Mutations in a minibinder against a DUF2808 domain-containing protein

The target was a DUF2808 domain-containing protein from Verrucomicrobiota.

Target sequence: MNFIHSLAHNLRLALCYAGLPRKSFFMRLPALLLALTLGSTSAFAGGIEVVRLLPEYMPAASFMRVSEYFNGKENTRGATILRTQPASREGFYFNLRTKSDTAIEVAWIELQIITPVSPEARTESFAISLPRGSHLTRFGLTGKDWPSPQARPVAWKIRLLSADGAELATQQSFLWSKPDASAPAPKKAE

Starting binder: DIITTIITIIETIEYRLKIRIWELLERRRTASEEERRRIVARIDRLLRIFEILRRIRRRLERLQ

Predicted starting complex, target first:
Amino acid sequence: MNFIHSLAHNLRLALCYAGLPRKSFFMRLPALLLALTLGSTSAFAGGIEVVRLLPEYMPAASFMRVSEYFNGKENTRGATILRTQPASREGFYFNLRTKSDTAIEVAWIELQIITPVSPEARTESFAISLPRGSHLTRFGLTGKDWPSPQARPVAWKIRLLSADGAELATQQSFLWSKPDASAPAPKKAE
Amino acid sequence: DIITTIITIIETIEYRLKIRIWELLERRRTASEEERRRIVARIDRLLRIFEILRRIRRRLERLQ
């Protein structure tokens, strides 16, 4: 490591000492700026970023807040909460934090999930509105749609879709894709 | 590098677990009720092992 750093440093010094032509320096500076702008335009469809996605089981008690004892209404602390069974708070949730450049009035979360008791993928769709900036959405299979606090999904895939059905973001678990049993050992993932 | 070697071994085990879990899911589709319960319990055990291995691998990857 030190040898490689010393070599790189000495090469840089030799190039500077040799007096790089001003035209060559000038020509490389615009190309560098262009490369930076091209790099900044990559990959972000729709101007939305998935900051974090945390799948976890959440008991009903985890949604209780002191204010509910006084007004009888669930205090979501600004999060959007979407349940397959609205009357049941307990379930397996995907806690999604997004950061959006713009407000998105109409969007969809598509959840595909495989469980040990249900080997065919179950699809759930949730209508959402996303404000500009950071936002937390908790969406889940609740009540009768989740078998127990100890149950775990085998695999899942989540797509965030625009009103027109365009994919704004996607996330999936490592186990989502069915392996090819004849394939060699996997290469580096993620 | 020993850390890289351990990471590669864990990744191989995770992939073999993935293959086995998917084989069990396929077998479950046609299984009897009693066989299905045994298959579900086995999948649950494999998922717990898989989660432990992913946590260990992620910790090792942060050392690089």
């Amino acid at each position: 490591m030190n040898f490689i750093h010393s070599l790189a440093h000495n090469l840089r010094l030799a190039l500077c000492y040799a007096g790089l032509p001003r035209k060559s320096f000038f020509m490389r500076l615009p190309a560098l700026l262009l490369a930076l702008t091209l790099g900044s335009t990559s990959a972000f469809a729709g101007g939305i970023e998935v900051v974090r996605l945390l799948p976890e089981y959440m008991p009903a008690a985890s949604f209780m807040r002191v204010s509910e004892y006084f007004n009888g209404k669930e205090n979501t602390r600004g999060a959007t909460i979407l349940r397959t069974q609205p009357a049941s708070r307990e379930g397996f949730y995907f806690n999604l934090r997004t950061k959006s450049d713009t407000a998105i009035e109409v969007a969809w979360i598509e959840l595909q999930i495989i469980t040990p008791v249900s080997p065919e993928a179950r699809t759930e769709s949730f209508a959402i509105s996303l404000p500009r900036g950071s936002h937390l959405t908790r969406f889940g299979l609740t009540g009768k749609d989740w078998p127990s606090p100890q149950a775990r999904p085998v695999a899942w895939k989540i797509r965030l879709l625009s009103a027109d059905g365009a994919e704004l973001a996607t996330q999936q678990s490592f186990l989502w894709s069915k392996p090819d049993a004849s394939a060699p050992a996997p290469k580096k993932a993620e | 590098d020993i850390i890289t070697t351990i990471i590669t071994i864990i990744e191989t085990i995770e992939y073999r677990l993935k293959i086995r879990i998917w084989e069990l899911l396929e077998r479950r589709r046609t299984a009897s009720e009693e066989e299905r319960r045994r298959i579900v319990a086995r999948i649950d055990r494999l998922l717990r092992i898989f989660e432990i291995l992913r946590r260990i691998r992620r910790r090792l990857e942060r050392l690089q």

Every structure and binding outcome described here was computed, and nothing was measured experimentally.

1. With tyrosine in place of the binder's Lys18, predicted binding was reduced. This first-helix lysine had hydrogen-bonded to the target's Phe174 backbone and Ser177 while lying against Phe174, Leu175 and Pro179. The variant could not be placed reliably, perhaps because a rigid ring cannot reproduce the reach of lysine's amino group.

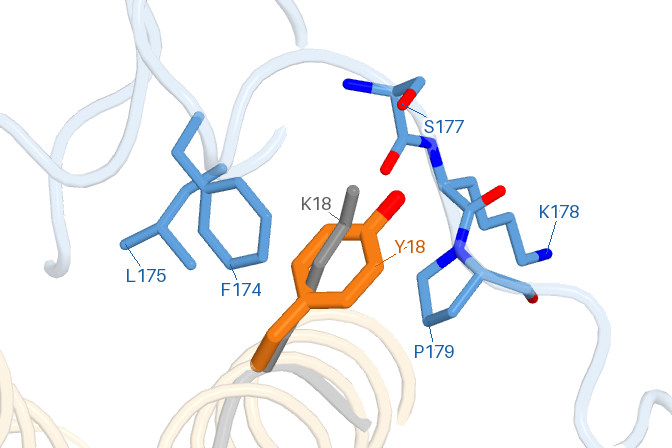
Tyrosine (orange) in place of Lys18 (gray), overlaid on the earlier pose, with target residues Phe174, Leu175, Ser177 and Pro179 in blue. The close-ups each come from a single predicted structure, whose polar contacts are dashed; the discussion ignores those that don't recur across predictions.

2. Arginine in place of Lys18 also impaired predicted binding and left the pose uncertain. Positive charge alone was thus insufficient, and the site probably suits a compact hydrogen-bond donor on a slender chain. Lysine was retained.

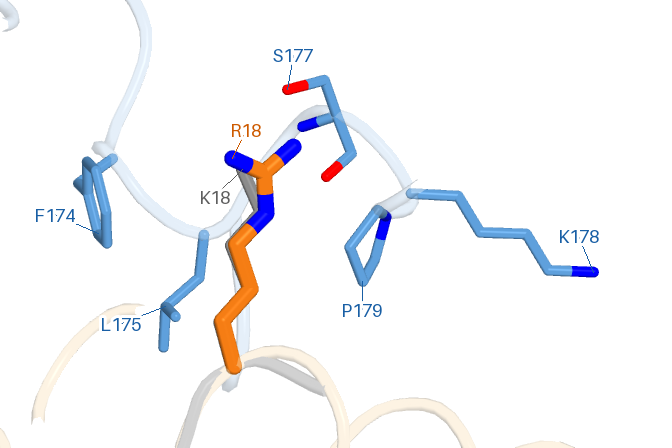
Arginine in place of Lys18, overlaid on the earlier pose near the target's Phe174 and Ser177.

3. Leucine in place of Arg57, in the second helix, left predicted binding unchanged. Neither side chain engaged the target consistently. Contacts appeared elsewhere, with the target's Leu11 and Leu20, but brought no advantage, and the mutation was not kept.

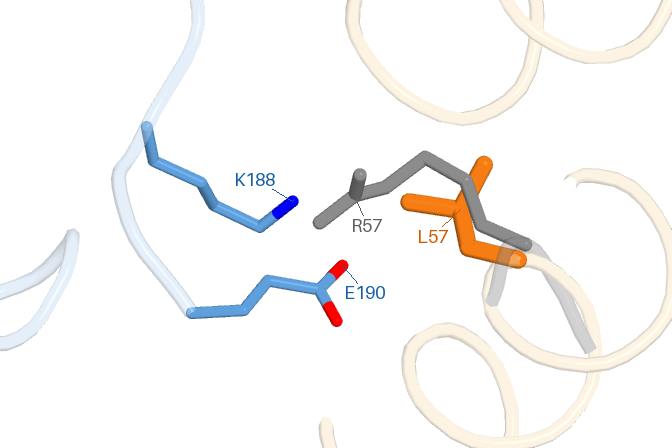
Leucine in place of Arg57, with the old binder overlaid on the new pose, near the target's Lys188 and Glu190.

4. Alanine in place of both Glu11 and Leu25 was predicted to impair binding, and no dependable pose emerged. Glu11 had lacked a stable partner, whereas Leu25 had rested on the target's Ile114. Loss of that hydrophobic contact was the likelier cause, although the discarded mutations were never tested separately.

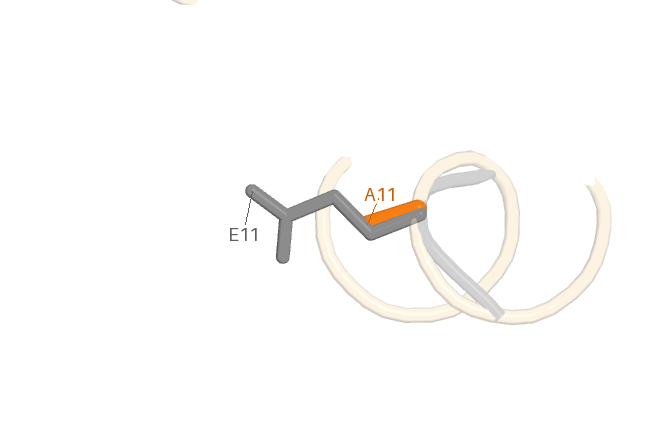
Alanine in place of Glu11, overlaid on the earlier pose, with no target residue near enough to show.

5. Predicted binding was reduced by isoleucine in place of Leu47. This second-helix leucine had met Val154 on a target strand, while the variant's placement was uncertain. Since the residues are isomers, shape presumably mattered, with isoleucine branching closer to the backbone. Leucine stayed.

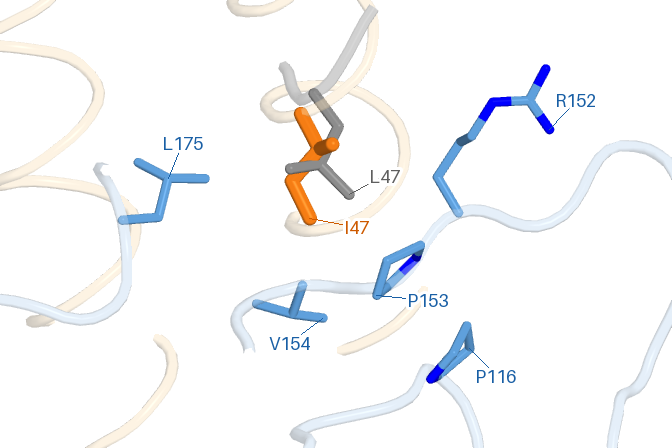
Isoleucine in place of Leu47, near the target's Val154 and Leu175.

6. Aspartate in place of Glu51 made no appreciable difference to predicted binding. The mutation shortened an acidic side chain that had no lasting target contact before or after. The starting sequence remained the working design.

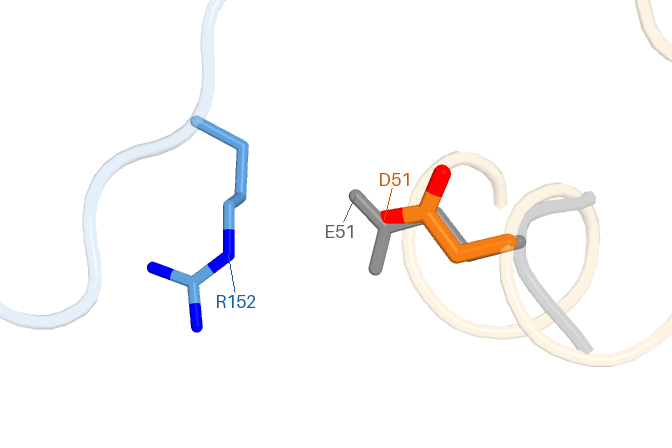
Aspartate in place of Glu51, near the target's Arg152.

7. Valine in place of Ile19, together with tryptophan in place of Arg28, greatly improved predicted binding. Valine preserved the contact with the target's Pro179. Arg28 had hydrogen-bonded to the backbone of the target's Pro116 and Val117, whereas tryptophan lay along the loop from Pro116 to Pro119, plausibly a good match because proline rings pack well against aromatic faces. The binder shifted, and its Val40 and Ile43 lost contact with that loop. This variant became the working design.

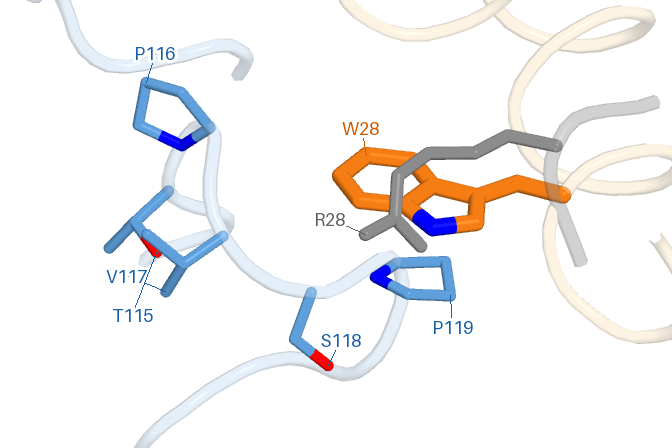
Tryptophan in place of Arg28, beside the target's loop from Thr115 to Pro119.

8. Restoring isoleucine in place of Val19 left predicted binding unchanged. Both side chains touched the target's Pro179, despite a shift in pose. The previous gain could therefore be attributed to Trp28, and the working design kept valine.

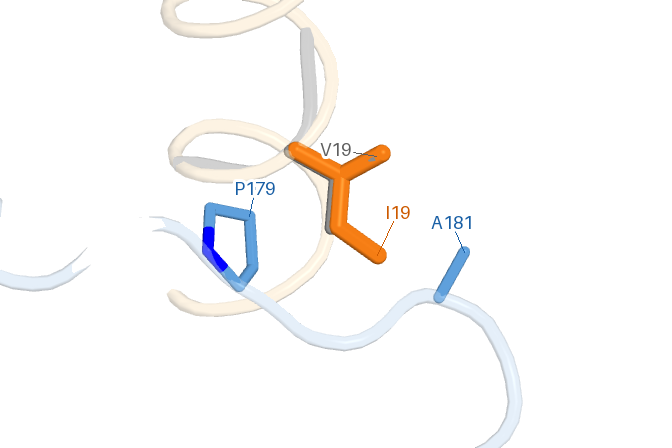
Isoleucine in place of Val19, with the old binder overlaid on the new pose, near the target's Pro179 and Ala181.

9. Glutamate in place of Trp22 sharply reduced predicted binding. The tryptophan had hydrogen-bonded to the target's Leu175 backbone and covered Ser177, Lys178 and Pro179. Glutamate, which gave no trustworthy pose and was rejected, offers neither that broad surface nor a hydrogen-bond donor.

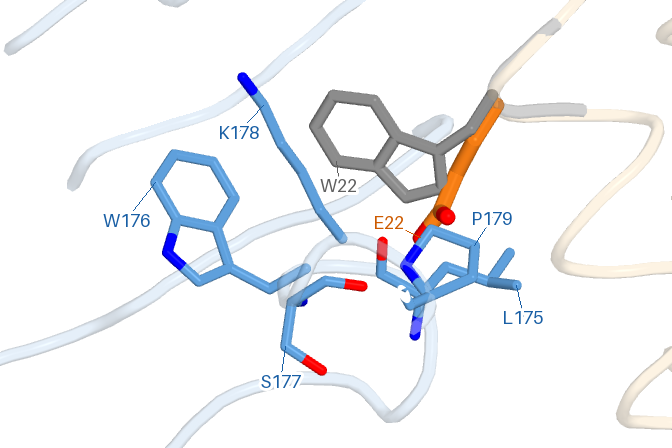
Glutamate in place of Trp22, overlaid on the earlier pose beside target residues Leu175 to Pro179.

10. Leucine in place of Arg29, with aspartate in place of Phe50, was predicted to impair binding severely. Arg29 had touched the target's Pro119 and formed a salt bridge with Glu120, while Phe50 had nestled against Phe174 and Leu175. The variant had no reliable pose and was dropped. Either losing the salt bridge or putting a charge on a hydrophobic patch could have been responsible.

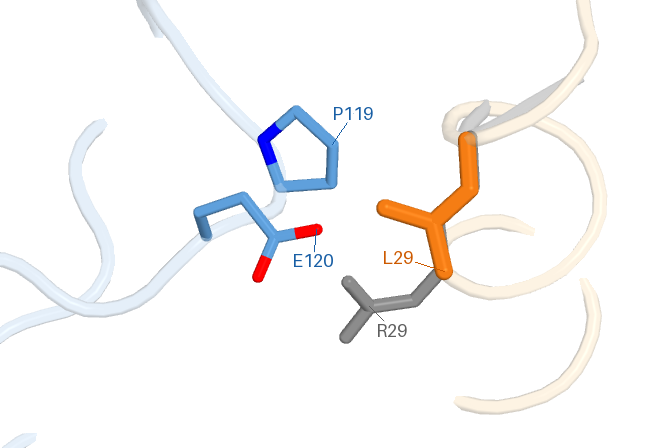
Leucine in place of Arg29, overlaid on the earlier pose near the target's Pro119 and Glu120.

11. With methionine in place of Trp28, predicted binding was reduced. Methionine still reached the target's Ser118 and Pro119, but not Pro116 or Val117. As the binder shifted, its Val40 and Ile43 returned to this loop, apparently without compensating for the missing ring. Tryptophan was retained.

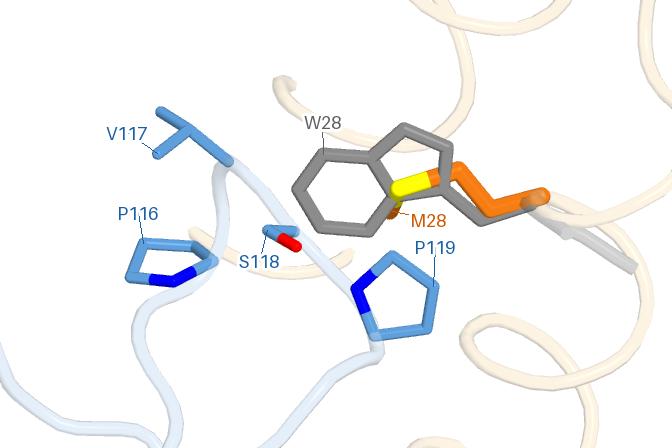
Methionine in place of Trp28, with the old binder overlaid on the new pose, beside target residues Pro116 to Pro119.

12. Leucine in place of Ile21 improved predicted binding. Both residues contacted the target's Leu175, but the pose changed so that the binder's Trp22 and Leu25 also packed there, while Lys18 moved off it. Trp28 gained the target's Ile114 as Leu25 left it. Leucine's shape may have let the first helix settle more snugly, and it entered the working design.

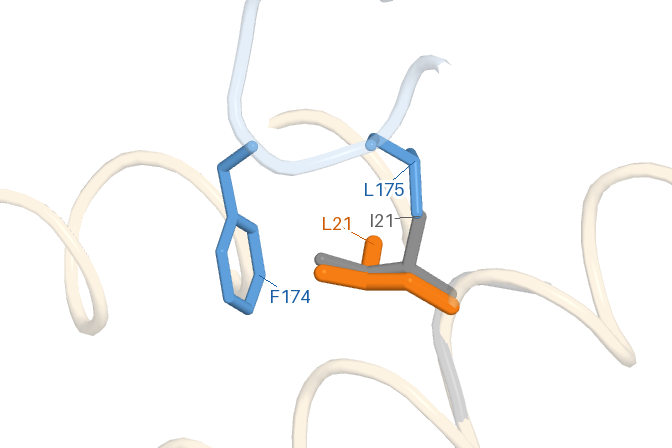
Leucine in place of Ile21, with the old binder overlaid on the new pose, near the target's Phe174 and Leu175.

13. Lysine in place of Glu14, combined with histidine in place of Arg58, left predicted binding unchanged. Lysine leaned on the target's Phe174, which glutamate had only grazed, while histidine lost arginine's contact with the target's Thr37. Gains and losses in the shifted pose may have cancelled, and neither mutation was adopted.

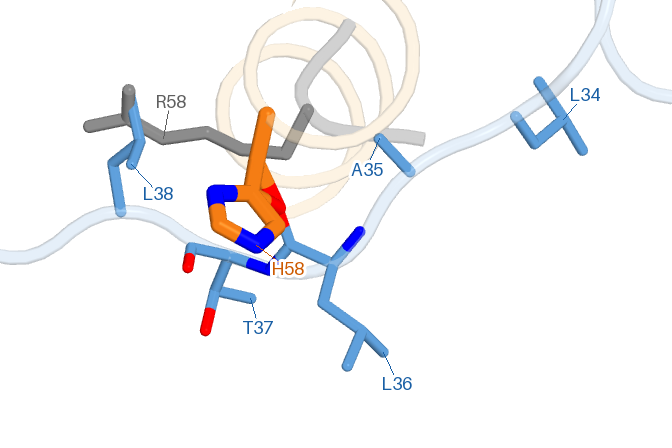
Histidine in place of Arg58, near target residues Leu34 to Leu38.

14. Predicted binding was likewise unchanged with leucine in place of Ile13. Isoleucine had touched the target's Leu15 and Leu20, whereas leucine found no steady partner as the pose moved. These contacts seemed dispensable, and the working design stayed as it was.

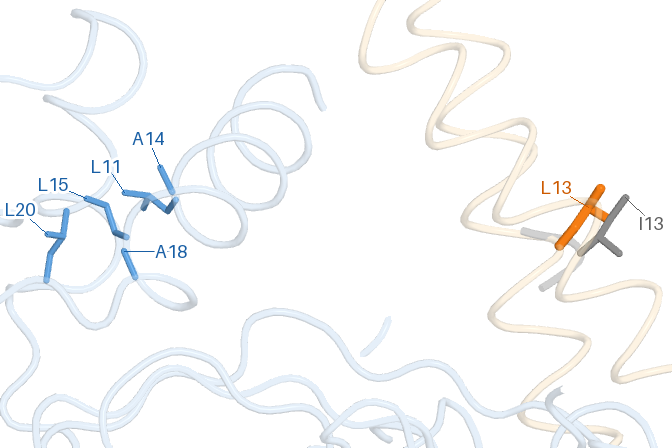
Leucine in place of Ile13, near the target's Leu11, Leu15 and Leu20.

15. Glutamine in place of Trp22 greatly reduced predicted binding and was rejected. In a shifted pose, it kept contact with the target's Leu175 but lost Ser177, Lys178 and Pro179. Because glutamine is neutral and can donate hydrogen bonds, the loss common to steps 9 and 15 was probably the large ring surface.

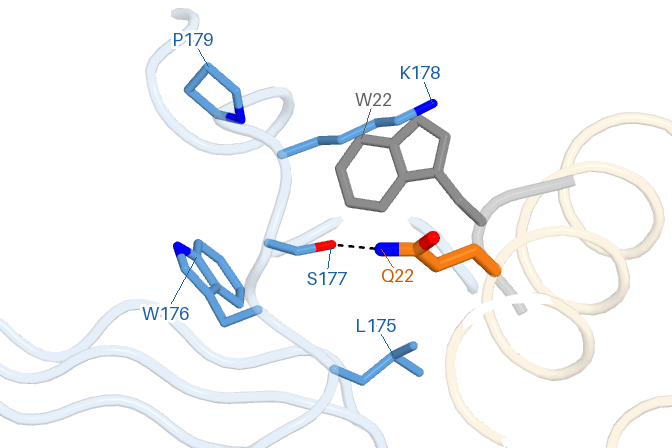
Glutamine in place of Trp22, beside target residues Leu175 to Pro179.

16. Returning to arginine in place of Trp28 was predicted to impair binding greatly. Tryptophan had spanned the target's Ile114, Pro116, Ser118, Pro119 and Val154. Arginine instead hydrogen-bonded to the backbone of Thr115, Pro116 and Ser118, and the binder's Trp22 and Leu25 slipped off the target's Leu175. Polar bonds appeared a poor substitute for broad packing, so tryptophan stayed.

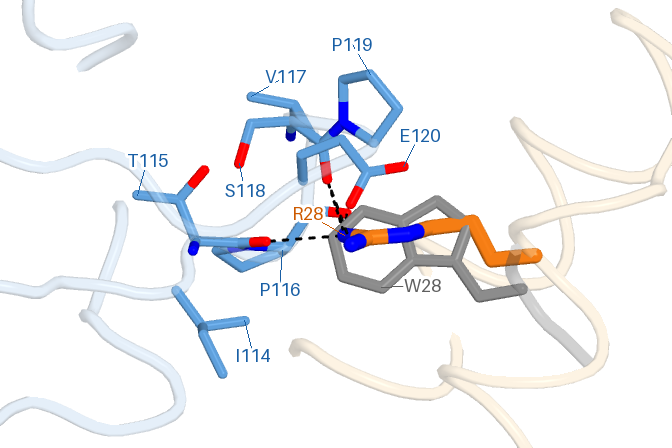
Arginine in place of Trp28, beside target residues Ile114 to Glu120.

17. Phenylalanine in place of Trp28 also caused a large reduction in predicted binding. The smaller ring retained the target's Pro116, Ser118 and Pro119 but missed the strand residues Ile114 and Val154 in the altered pose. Aromatic character alone seemed insufficient without tryptophan's extent, and the mutation was discarded.

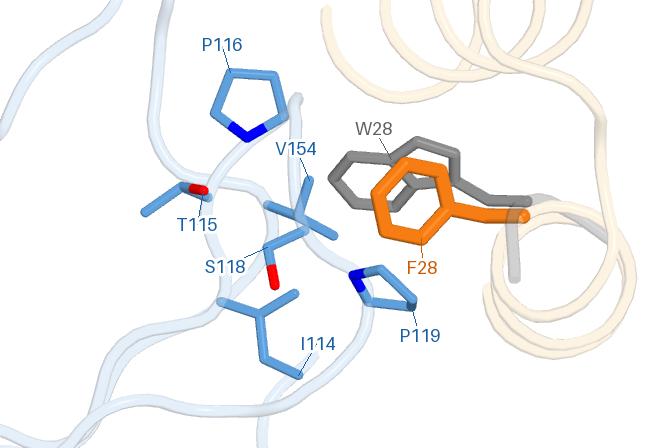
Phenylalanine in place of Trp28, with the old binder overlaid on the new pose, near the target's Ile114, Pro116, Pro119 and Val154.

18. Methionine in place of Asp44 improved predicted binding and was kept. In the working design this second-helix aspartate had no consistent partner, whereas methionine lay against the target's Arg152, whose aliphatic stem can support nonpolar packing. The accompanying shift also removed a close approach between the binder's Arg48 and Arg152, at the cost of Arg48's hydrogen bond to the target's Gln150 backbone. Relief of charge repulsion may have helped, though it also occurred in step 17 without rescuing that variant.

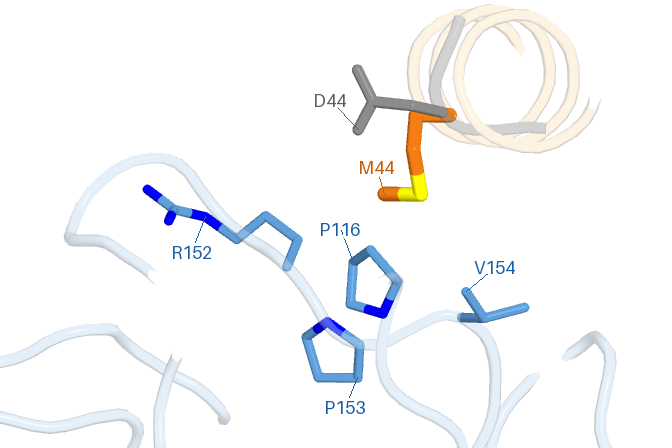
Methionine in place of Asp44, near the target's Pro116, Arg152, Pro153 and Val154.

The best design overall carried Val19, Leu21, Trp28 and Met44. Its predicted binding was greatly improved over the start, and its interface was modelled with confidence.

Final binder: DIITTIITIIETIEYRLKVRLWELLERWRTASEEERRRIVARIMRLLRIFEILRRIRRRLERLQ

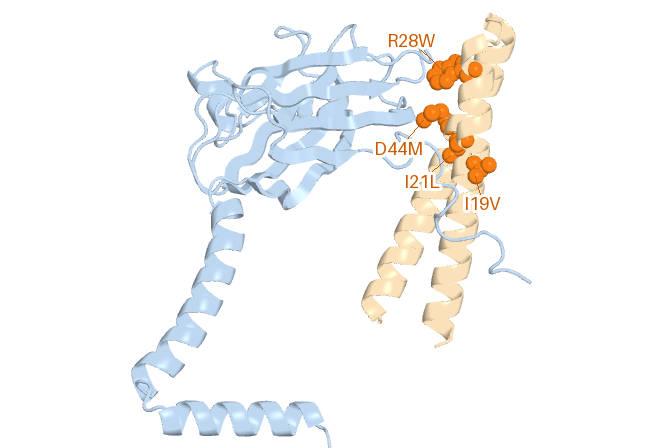
The final complex, with the target in pale blue, the binder in pale orange and side chains that differ from the start as orange spheres.

Overall, the predictions favored broad, well-fitted packing against the target's proline-containing loops and nearby hydrophobic residues. They called for tryptophan at binder position 28, bridging the target's Pro116 to Pro119 loop with Ile114 and Val154, and at position 22, covering Leu175 and Ser177 to Pro179. Lysine was preferred at position 18 for hydrogen bonding to the target's Phe174 and Ser177, leucine over isoleucine at positions 21 and 47 around Leu175 and Val154, and methionine over aspartate at position 44 against Arg152. Position 19 accepted either valine or isoleucine. The binder's Leu25, Arg29 and Phe50 appeared worth preserving, although each was changed only as part of a pair. The models argued against smaller or polar replacements for either tryptophan and bulkier groups at position 18, while the mutations tried at positions 13, 14, 51, 57 and 58 offered no predicted gain.